Designing a nanobody against acyl carrier protein

The target is an acyl carrier protein from Bacillota: MQDVFDQVSRIVARILRVEESRVRPDSRFKQDLGADSINLVEIAMAIEQEFDITLEDEEVANITTVDAAVSYILRRT

The starting binder is a nanobody (VHH): QVQLVESGGGSVQAGGSLRLSCVASGDTLGVSVIGWFRQAPGKEREGVAALWIVSGYTYYADSVKGRFTVSLDNAKNTVYLQMNSLKPEDTALYYCAAADPNISRPLDPSQYAYWGQGTQVTVSA

This is the structural model for those sequences.
Amino acid sequence: MQDVFDQVSRIVARILRVEESRVRPDSRFKQDLGADSINLVEIAMAIEQEFDITLEDEEVANITTVDAAVSYILRRT
Amino acid sequence: QVQLVESGGGSVQAGGSLRLSCVASGDTLGVSVIGWFRQAPGKEREGVAALWIVSGYTYYADSVKGRFTVSLDNAKNTVYLQMNSLKPEDTALYYCAAADPNISRPLDPSQYAYWGQGTQVTVSA
């Protein structure tokens, strides 16, 4: 379970160019970590590849925090 | 529907310790955060601590940091609040609460969907 959080944090840190230690479960991609629309697409694609899942647009639109992304991944794997 | 049941409350003298338990049951699959809150008579409910179940991250109100510790026992589906060095101002009805993913203000009661009935903690001077 924590492995998924660590993996997502690493992806987010790499794409957003932030220190991995700054990524928290309550971090919001846009407001806290500074993601723009392009960054969100890049993160989504990286998650799809890492976890071998498909991210549905409607459900992704409701994912605003890192913990929400991790929870979504756990439900699909 | 998630049911939360708190226990472990009681009376203790200042400087003492208590451990509260929060047992979750029902449809807990979507629950990602457990928070502890408290409400003293005549005051608004305030956040005390939060735990993210998957990551293990914790967050504490400044007033309890260093004295209170939240922990999880996955095998028992139970979250604990260890309260040390208790003060009279810690006297309150303590609640556990559960939230789906996406909370960004872990000590904000409005972000929590499920609530227990509360357990009383009384700290005498």

Residues are numbered sequentially along each chain, not by an antibody scheme. The site combines helical surface, including target Phe5 and the stretch from Asp67 to Arg75, with loops around Arg24 to Arg28 and Asn62 to Thr65. At the start, binder Ser32 in CDR1 hydrogen bonds to target Asp67. In CDR2, binder Trp52 lies against target Pro25, Asp26 and Asp67, with binder Val54, Ser55 and Tyr57 packing nearby. CDR3 reaches target Arg28, Ala68, Ser71 and the Thr64 loop. All structures and effects here come from computation, not experiment.

The first step, Y57A/N102Q/I103R, scores far below the starting design. No reliable pose emerges, so only the old contacts can guide us. Binder Tyr57 covers target Phe5, Arg24 and Pro25, and alanine removes its ring. Binder Asn102 hydrogen bonds to the backbone of target Asn62, Thr64 and Thr65 and to both threonine side chains, a network that the longer glutamine may overshoot. The edits come together, so none can be singled out.

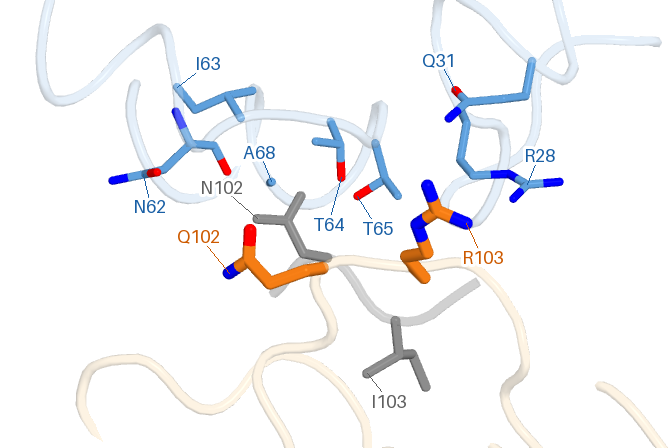
N102Q and I103R laid onto the earlier pose near target Arg28 and Asn62 to Thr65, with old side chains gray, new ones orange and target residues blue. Throughout, dashed lines are the polar contacts of just the one model drawn; a bond that most other predictions lack is treated as absent in the text.

V33D/I103K/P106S scores below the starting design and also lacks a trustworthy pose. Binder Val33 only grazes target Asp67, while binder Ile103 and Pro106 brush Asp26. An aspartate near Asp67 could be repelled, and losing proline could loosen CDR3.

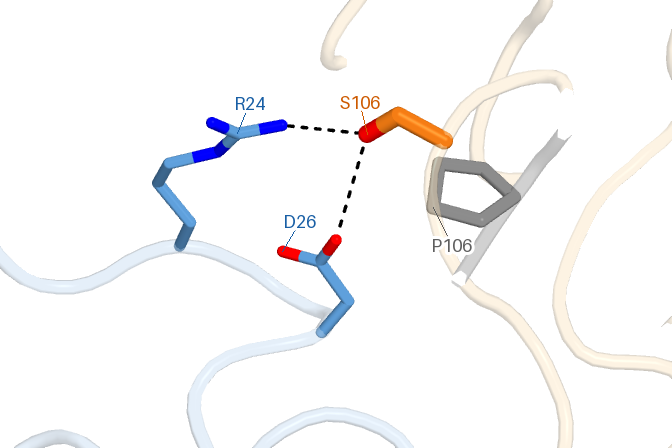
P106S with target Arg24 and Asp26.

With Y59A, the design scores far above the starting one and becomes the current lead. Binder position 59, in CDR2, makes only glancing contact with target Arg24, whether it holds tyrosine or alanine. The gain belongs to this edit, but the contacts do not explain it.

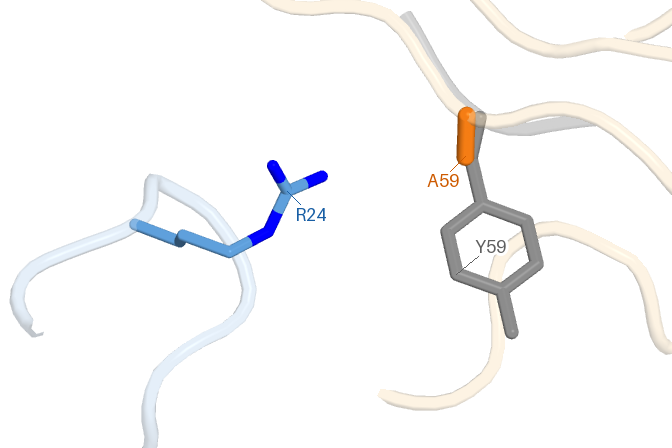
Y59A with target Arg24.

The next step, G30W/V54I/I103A, scores below the current lead. Binder Trp30 reaches target Arg75, where glycine had no steady contact. Binder Ile54 keeps target Leu74 and trades Met1 for Val70 and Ser71. Ala103 stays marginal, but around it the hydrogen bonds shift: target Thr65 gains one from the backbone of binder Pro101 and loses the one between its side chain and binder Asn102. New packing does not guarantee a better design.

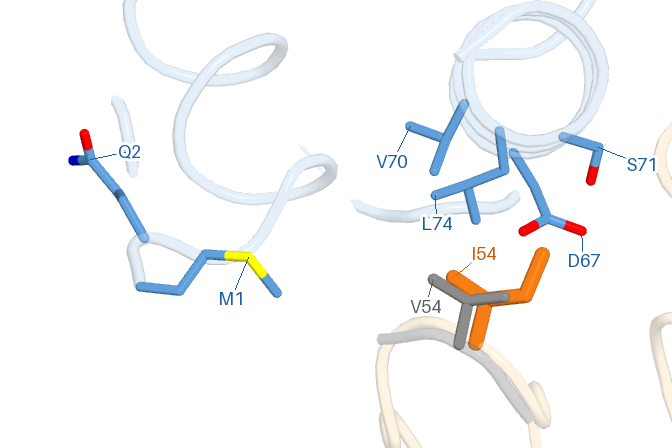
V54I with target Met1, Val70, Ser71 and Leu74.

V33I/S55G/N102K scores far below the current lead, with no dependable placement on the target. Lysine at binder position 102 cannot reproduce the compact amide of asparagine, which both donates and accepts hydrogen bonds. Glycine at 55 also removes the side chain beside target Phe5. Either change could contribute, as could the larger residue at 33.

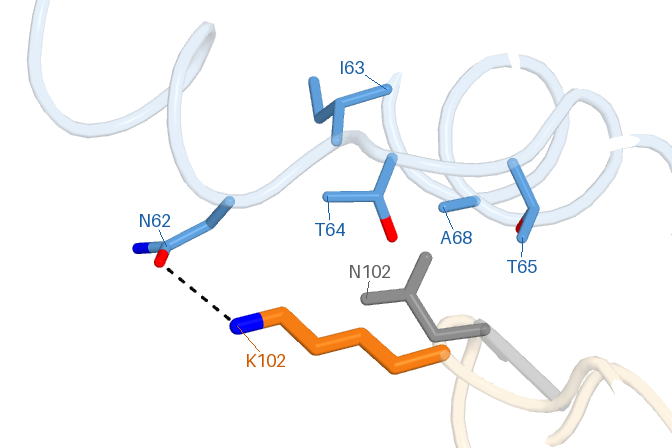
N102K with target Asn62, Thr64, Thr65 and Ala68.

S32W/S55Y/S104D likewise scores far below the current lead and leaves the pose unresolved. The three binder serines had met target Asp67, Phe5 and Arg28, respectively. Large rings may not fit where the first two sat, and any attraction between the new aspartate and Arg28 does not rescue the combination.

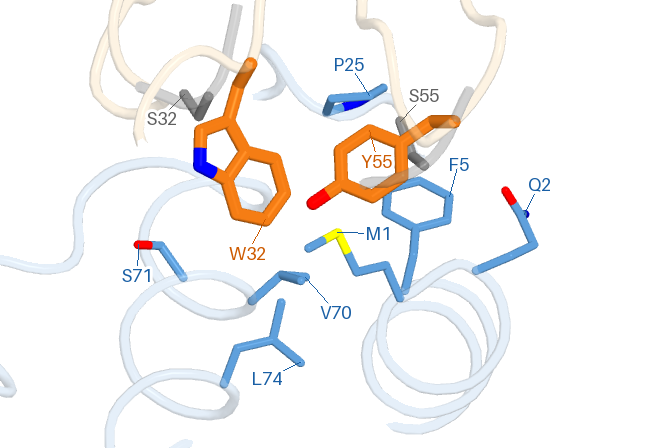
S55Y and S32W with target Phe5, Pro25, Ser71 and Leu74.

G30W/V54I/S104H scores above the current lead and takes its place, retaining Y59A. Binder Trp30 rests against target Ser71, Tyr72 and Arg75, and binder Leu29 now meets Arg75 too. Ile54 adds target Val70 and Ser71 to its contacts with Met1 and Leu74. Binder His104 keeps the packing on target Arg28 and adds a hydrogen bond, which a neutral imidazole can accept from arginine. The earlier step with G30W/V54I carried I103A instead of S104H, suggesting that His104 helps, Ala103 hurts, or both.

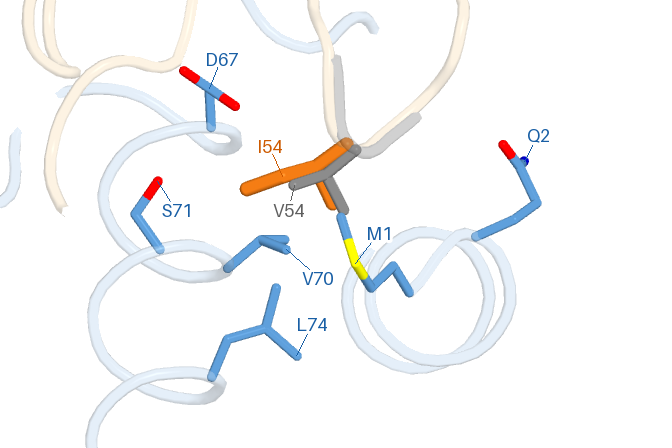
V54I with target Met1, Asp67, Val70, Ser71 and Leu74.

On its own, I103A scores below the current lead. Both side chains only skim target Asp26 and Thr65. Again the neighbors shift: binder Pro101 gains a backbone hydrogen bond to Thr65 and packs against target Asp67, while binder Asn102 loses its bond to the Thr65 side chain. Position 103 may therefore influence how CDR3 sits, although it contributes little direct contact.

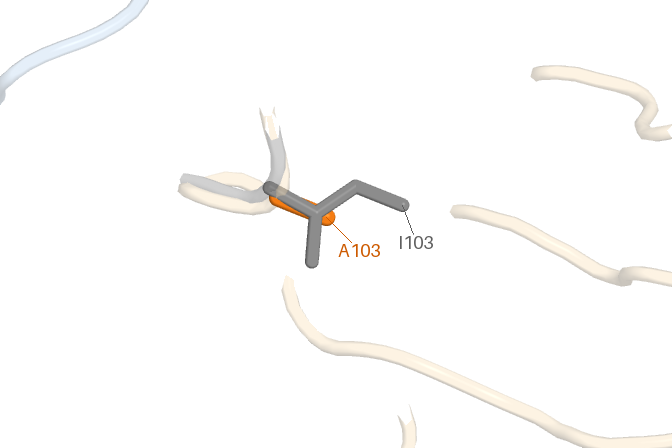
I103A, with no target residue close enough to be drawn.

The reversion I54V scores about level with the current lead, which is kept. Binder Val54 still packs against target Met1, Val70 and Leu74 and gives up only Ser71. The extra carbon of isoleucine seems to matter little, so the earlier gain more likely comes from Trp30, His104 or the pair.

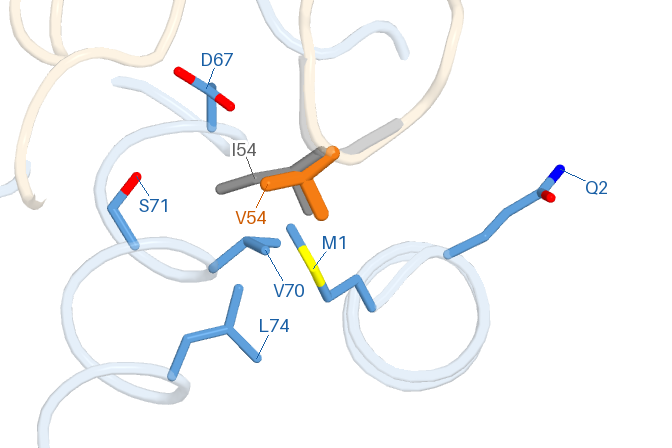
I54V with target Met1, Val70, Ser71 and Leu74.

A single edit in CDR3, P106D, scores far below the current lead. No convincing pose remains, even though binder Pro106 hardly contacts target Asp26. Aspartate may repel that residue, but the earlier combination containing neutral Ser106 also lost its pose. Loss of proline's restraint on the backbone is an explanation that would fit both.

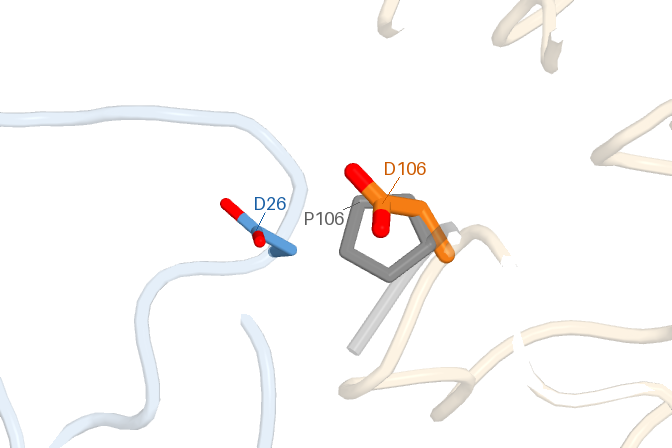
P106D with target Asp26.

V33L/A99G/I103A scores above the current lead and is carried forward whole. Neither binder Leu33 nor Gly99 touches the target steadily, and Ala103 remains peripheral. The changes appear elsewhere. Binder Ser32 gains a hydrogen bond to target Ser71, Ile54 forms a backbone-to-backbone bond with target Gln2, and Pro101 bonds through its backbone to target Thr65. Meanwhile binder Leu29 leaves target Arg75, and Trp30 leaves Ser71 and Tyr72. Since I103A alone was unfavorable, V33L, A99G or both probably change how the loops settle. An edit's value depends on its company.

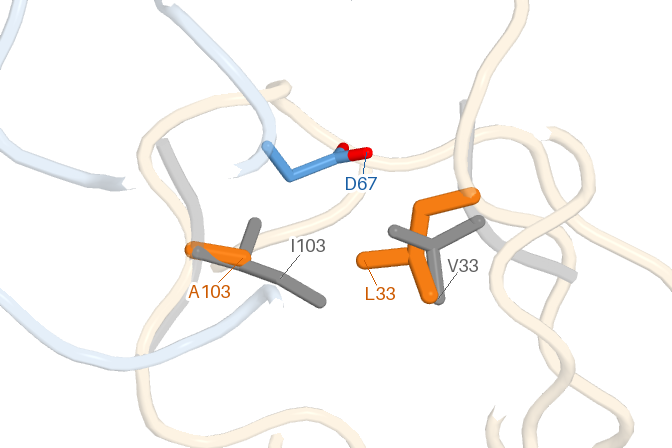
I103A and V33L with target Asp67.

P101W scores far below the current lead, and the complex can no longer be placed with confidence. Binder Pro101 packs against target Ala68 and makes backbone hydrogen bonds with Thr65 and Ala68. Such a close approach probably leaves little room for tryptophan, which also lacks proline's hold on the loop's shape.

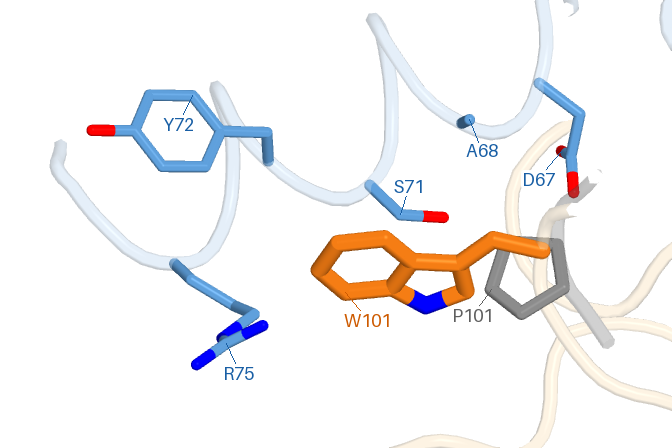
P101W with target Asp67, Ala68, Ser71, Tyr72 and Arg75.

For S32N/N102K/H104E, the design scores far below the current lead and yields no credible pose. Each edit replaces a hydrogen-bonding binder residue: Ser32 at target Asp67 and Ser71, Asn102 at the Thr64 loop, and His104 at Arg28. The replacements are all polar, but hydrogen bonds also need the right reach and direction. Once more, an acid near Arg28 fails to rescue a combination.

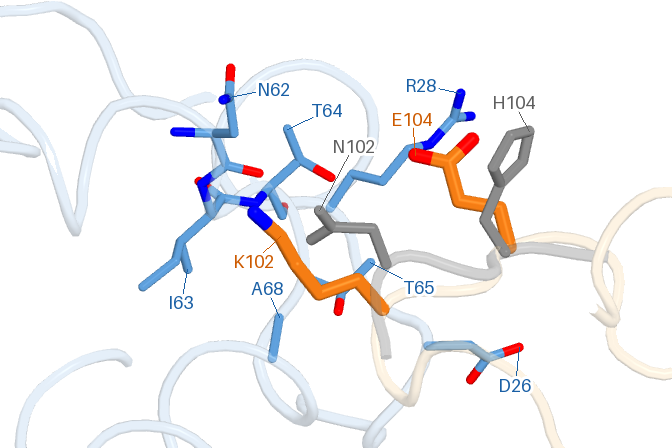
N102K and H104E laid onto the earlier pose near target Asp26, Arg28, Thr64 and Thr65.

S32A scores below the current lead. Binder Ala32 stays just within reach of target Asp67 and Ser71, but both hydrogen bonds disappear. Because the edit removes only a hydroxyl, this is fairly direct evidence that those bonds help in the model.

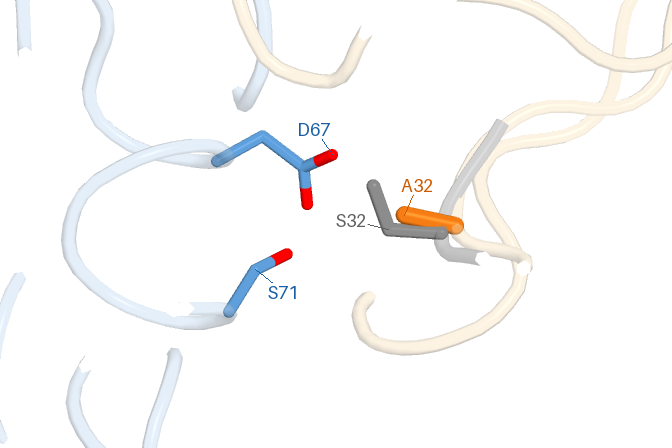
S32A with target Asp67 and Ser71.

I54Y scores neither clearly above nor below the current lead, so isoleucine stays. Binder Tyr54 keeps the packing against target Met1, Val70, Ser71 and Leu74, along with the backbone bond to Gln2. Binder Ser55 adds its own backbone bond to Gln2 without evident benefit. This largely nonpolar patch appears to accept side chains of quite different sizes.

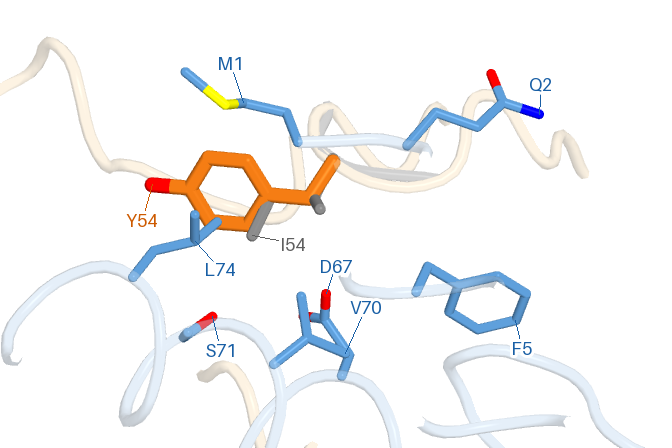
I54Y with target Met1, Gln2, Val70, Ser71 and Leu74.

S32L/S55T/Y57L scores far below the current lead, with the pose again uncertain. Leucine at binder position 32 cannot make serine's side-chain hydrogen bonds, and threonine at 55 adds a branch beside target Phe5. Leucine at 57 is hydrophobic but lacks the flat ring that covered target Phe5, Arg24 and Pro25. Their separate costs are unknown.

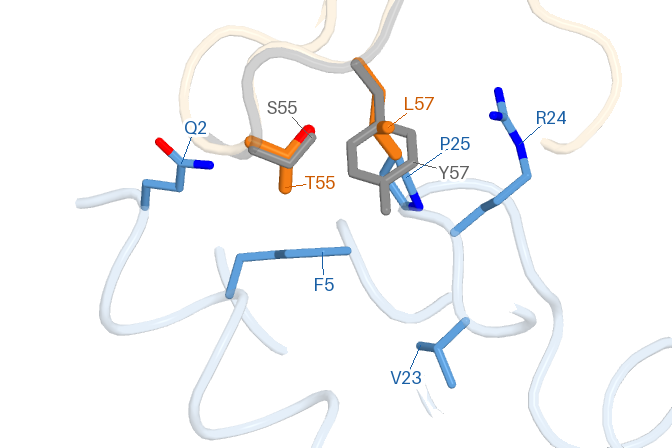
S55T and Y57L laid onto the earlier pose near target Phe5, Arg24 and Pro25.

I53T/P101K/P106S scores far below the current lead and has no well-defined pose. Binder Ile53 only brushes target Met1. The other edits remove both CDR3 prolines, each of which was costly to replace alone, so a loss of loop shape is a plausible cause.

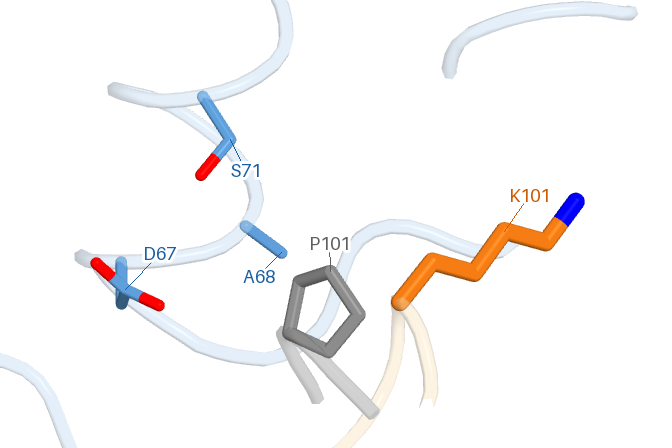
P101K laid onto the earlier pose near target Asp67, Ala68 and Ser71.

The best design overall carries G30W/V33L/V54I/Y59A/A99G/I103A/S104H. It scores far above the start and has a confidently predicted interface.

Its sequence is: QVQLVESGGGSVQAGGSLRLSCVASGDTLWVSLIGWFRQAPGKEREGVAALWIISGYTAYADSVKGRFTVSLDNAKNTVYLQMNSLKPEDTALYYCAAGDPNAHRPLDPSQYAYWGQGTQVTVSA

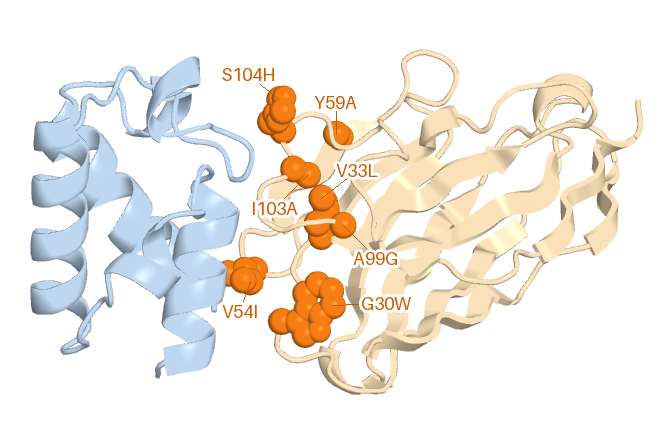
The whole final complex, with the target pale blue, the binder pale orange and side chains that differ from the start as orange spheres.

For this target, the predictions favor a binder with precise polar contacts and a well-shaped CDR3. Binder position 32 suits a small hydroxyl that reaches target Asp67 and Ser71. Proline is preferred at 101, against target Ala68, and at 106, despite its slight contact. Asn102 supplies a compact amide for the target loop from Asn62 to Thr65, although it was only ever replaced alongside other edits.

Around these positions, the modelled binder uses rings: Trp52, which was never varied, over target Pro25, Asp26 and Asp67; Tyr57 over Phe5, Arg24 and Pro25; Trp30 against Arg75; and His104 at Arg28. The individual worth of these rings is untested. Binder Ser55 fits beside target Phe5, while position 54 accepts valine, isoleucine or tyrosine. Alanine is strongly favored over tyrosine at 59, and Ala103 is favored only in the design that also has Leu33 and Gly99.

The predictions argue against replacing either CDR3 proline or removing the Ser32 hydroxyl. They also counsel caution with longer side chains at 32 and 102, acids at 104, and any substitution at 55 or 57, all of which appeared only in combinations that lost a reliable pose.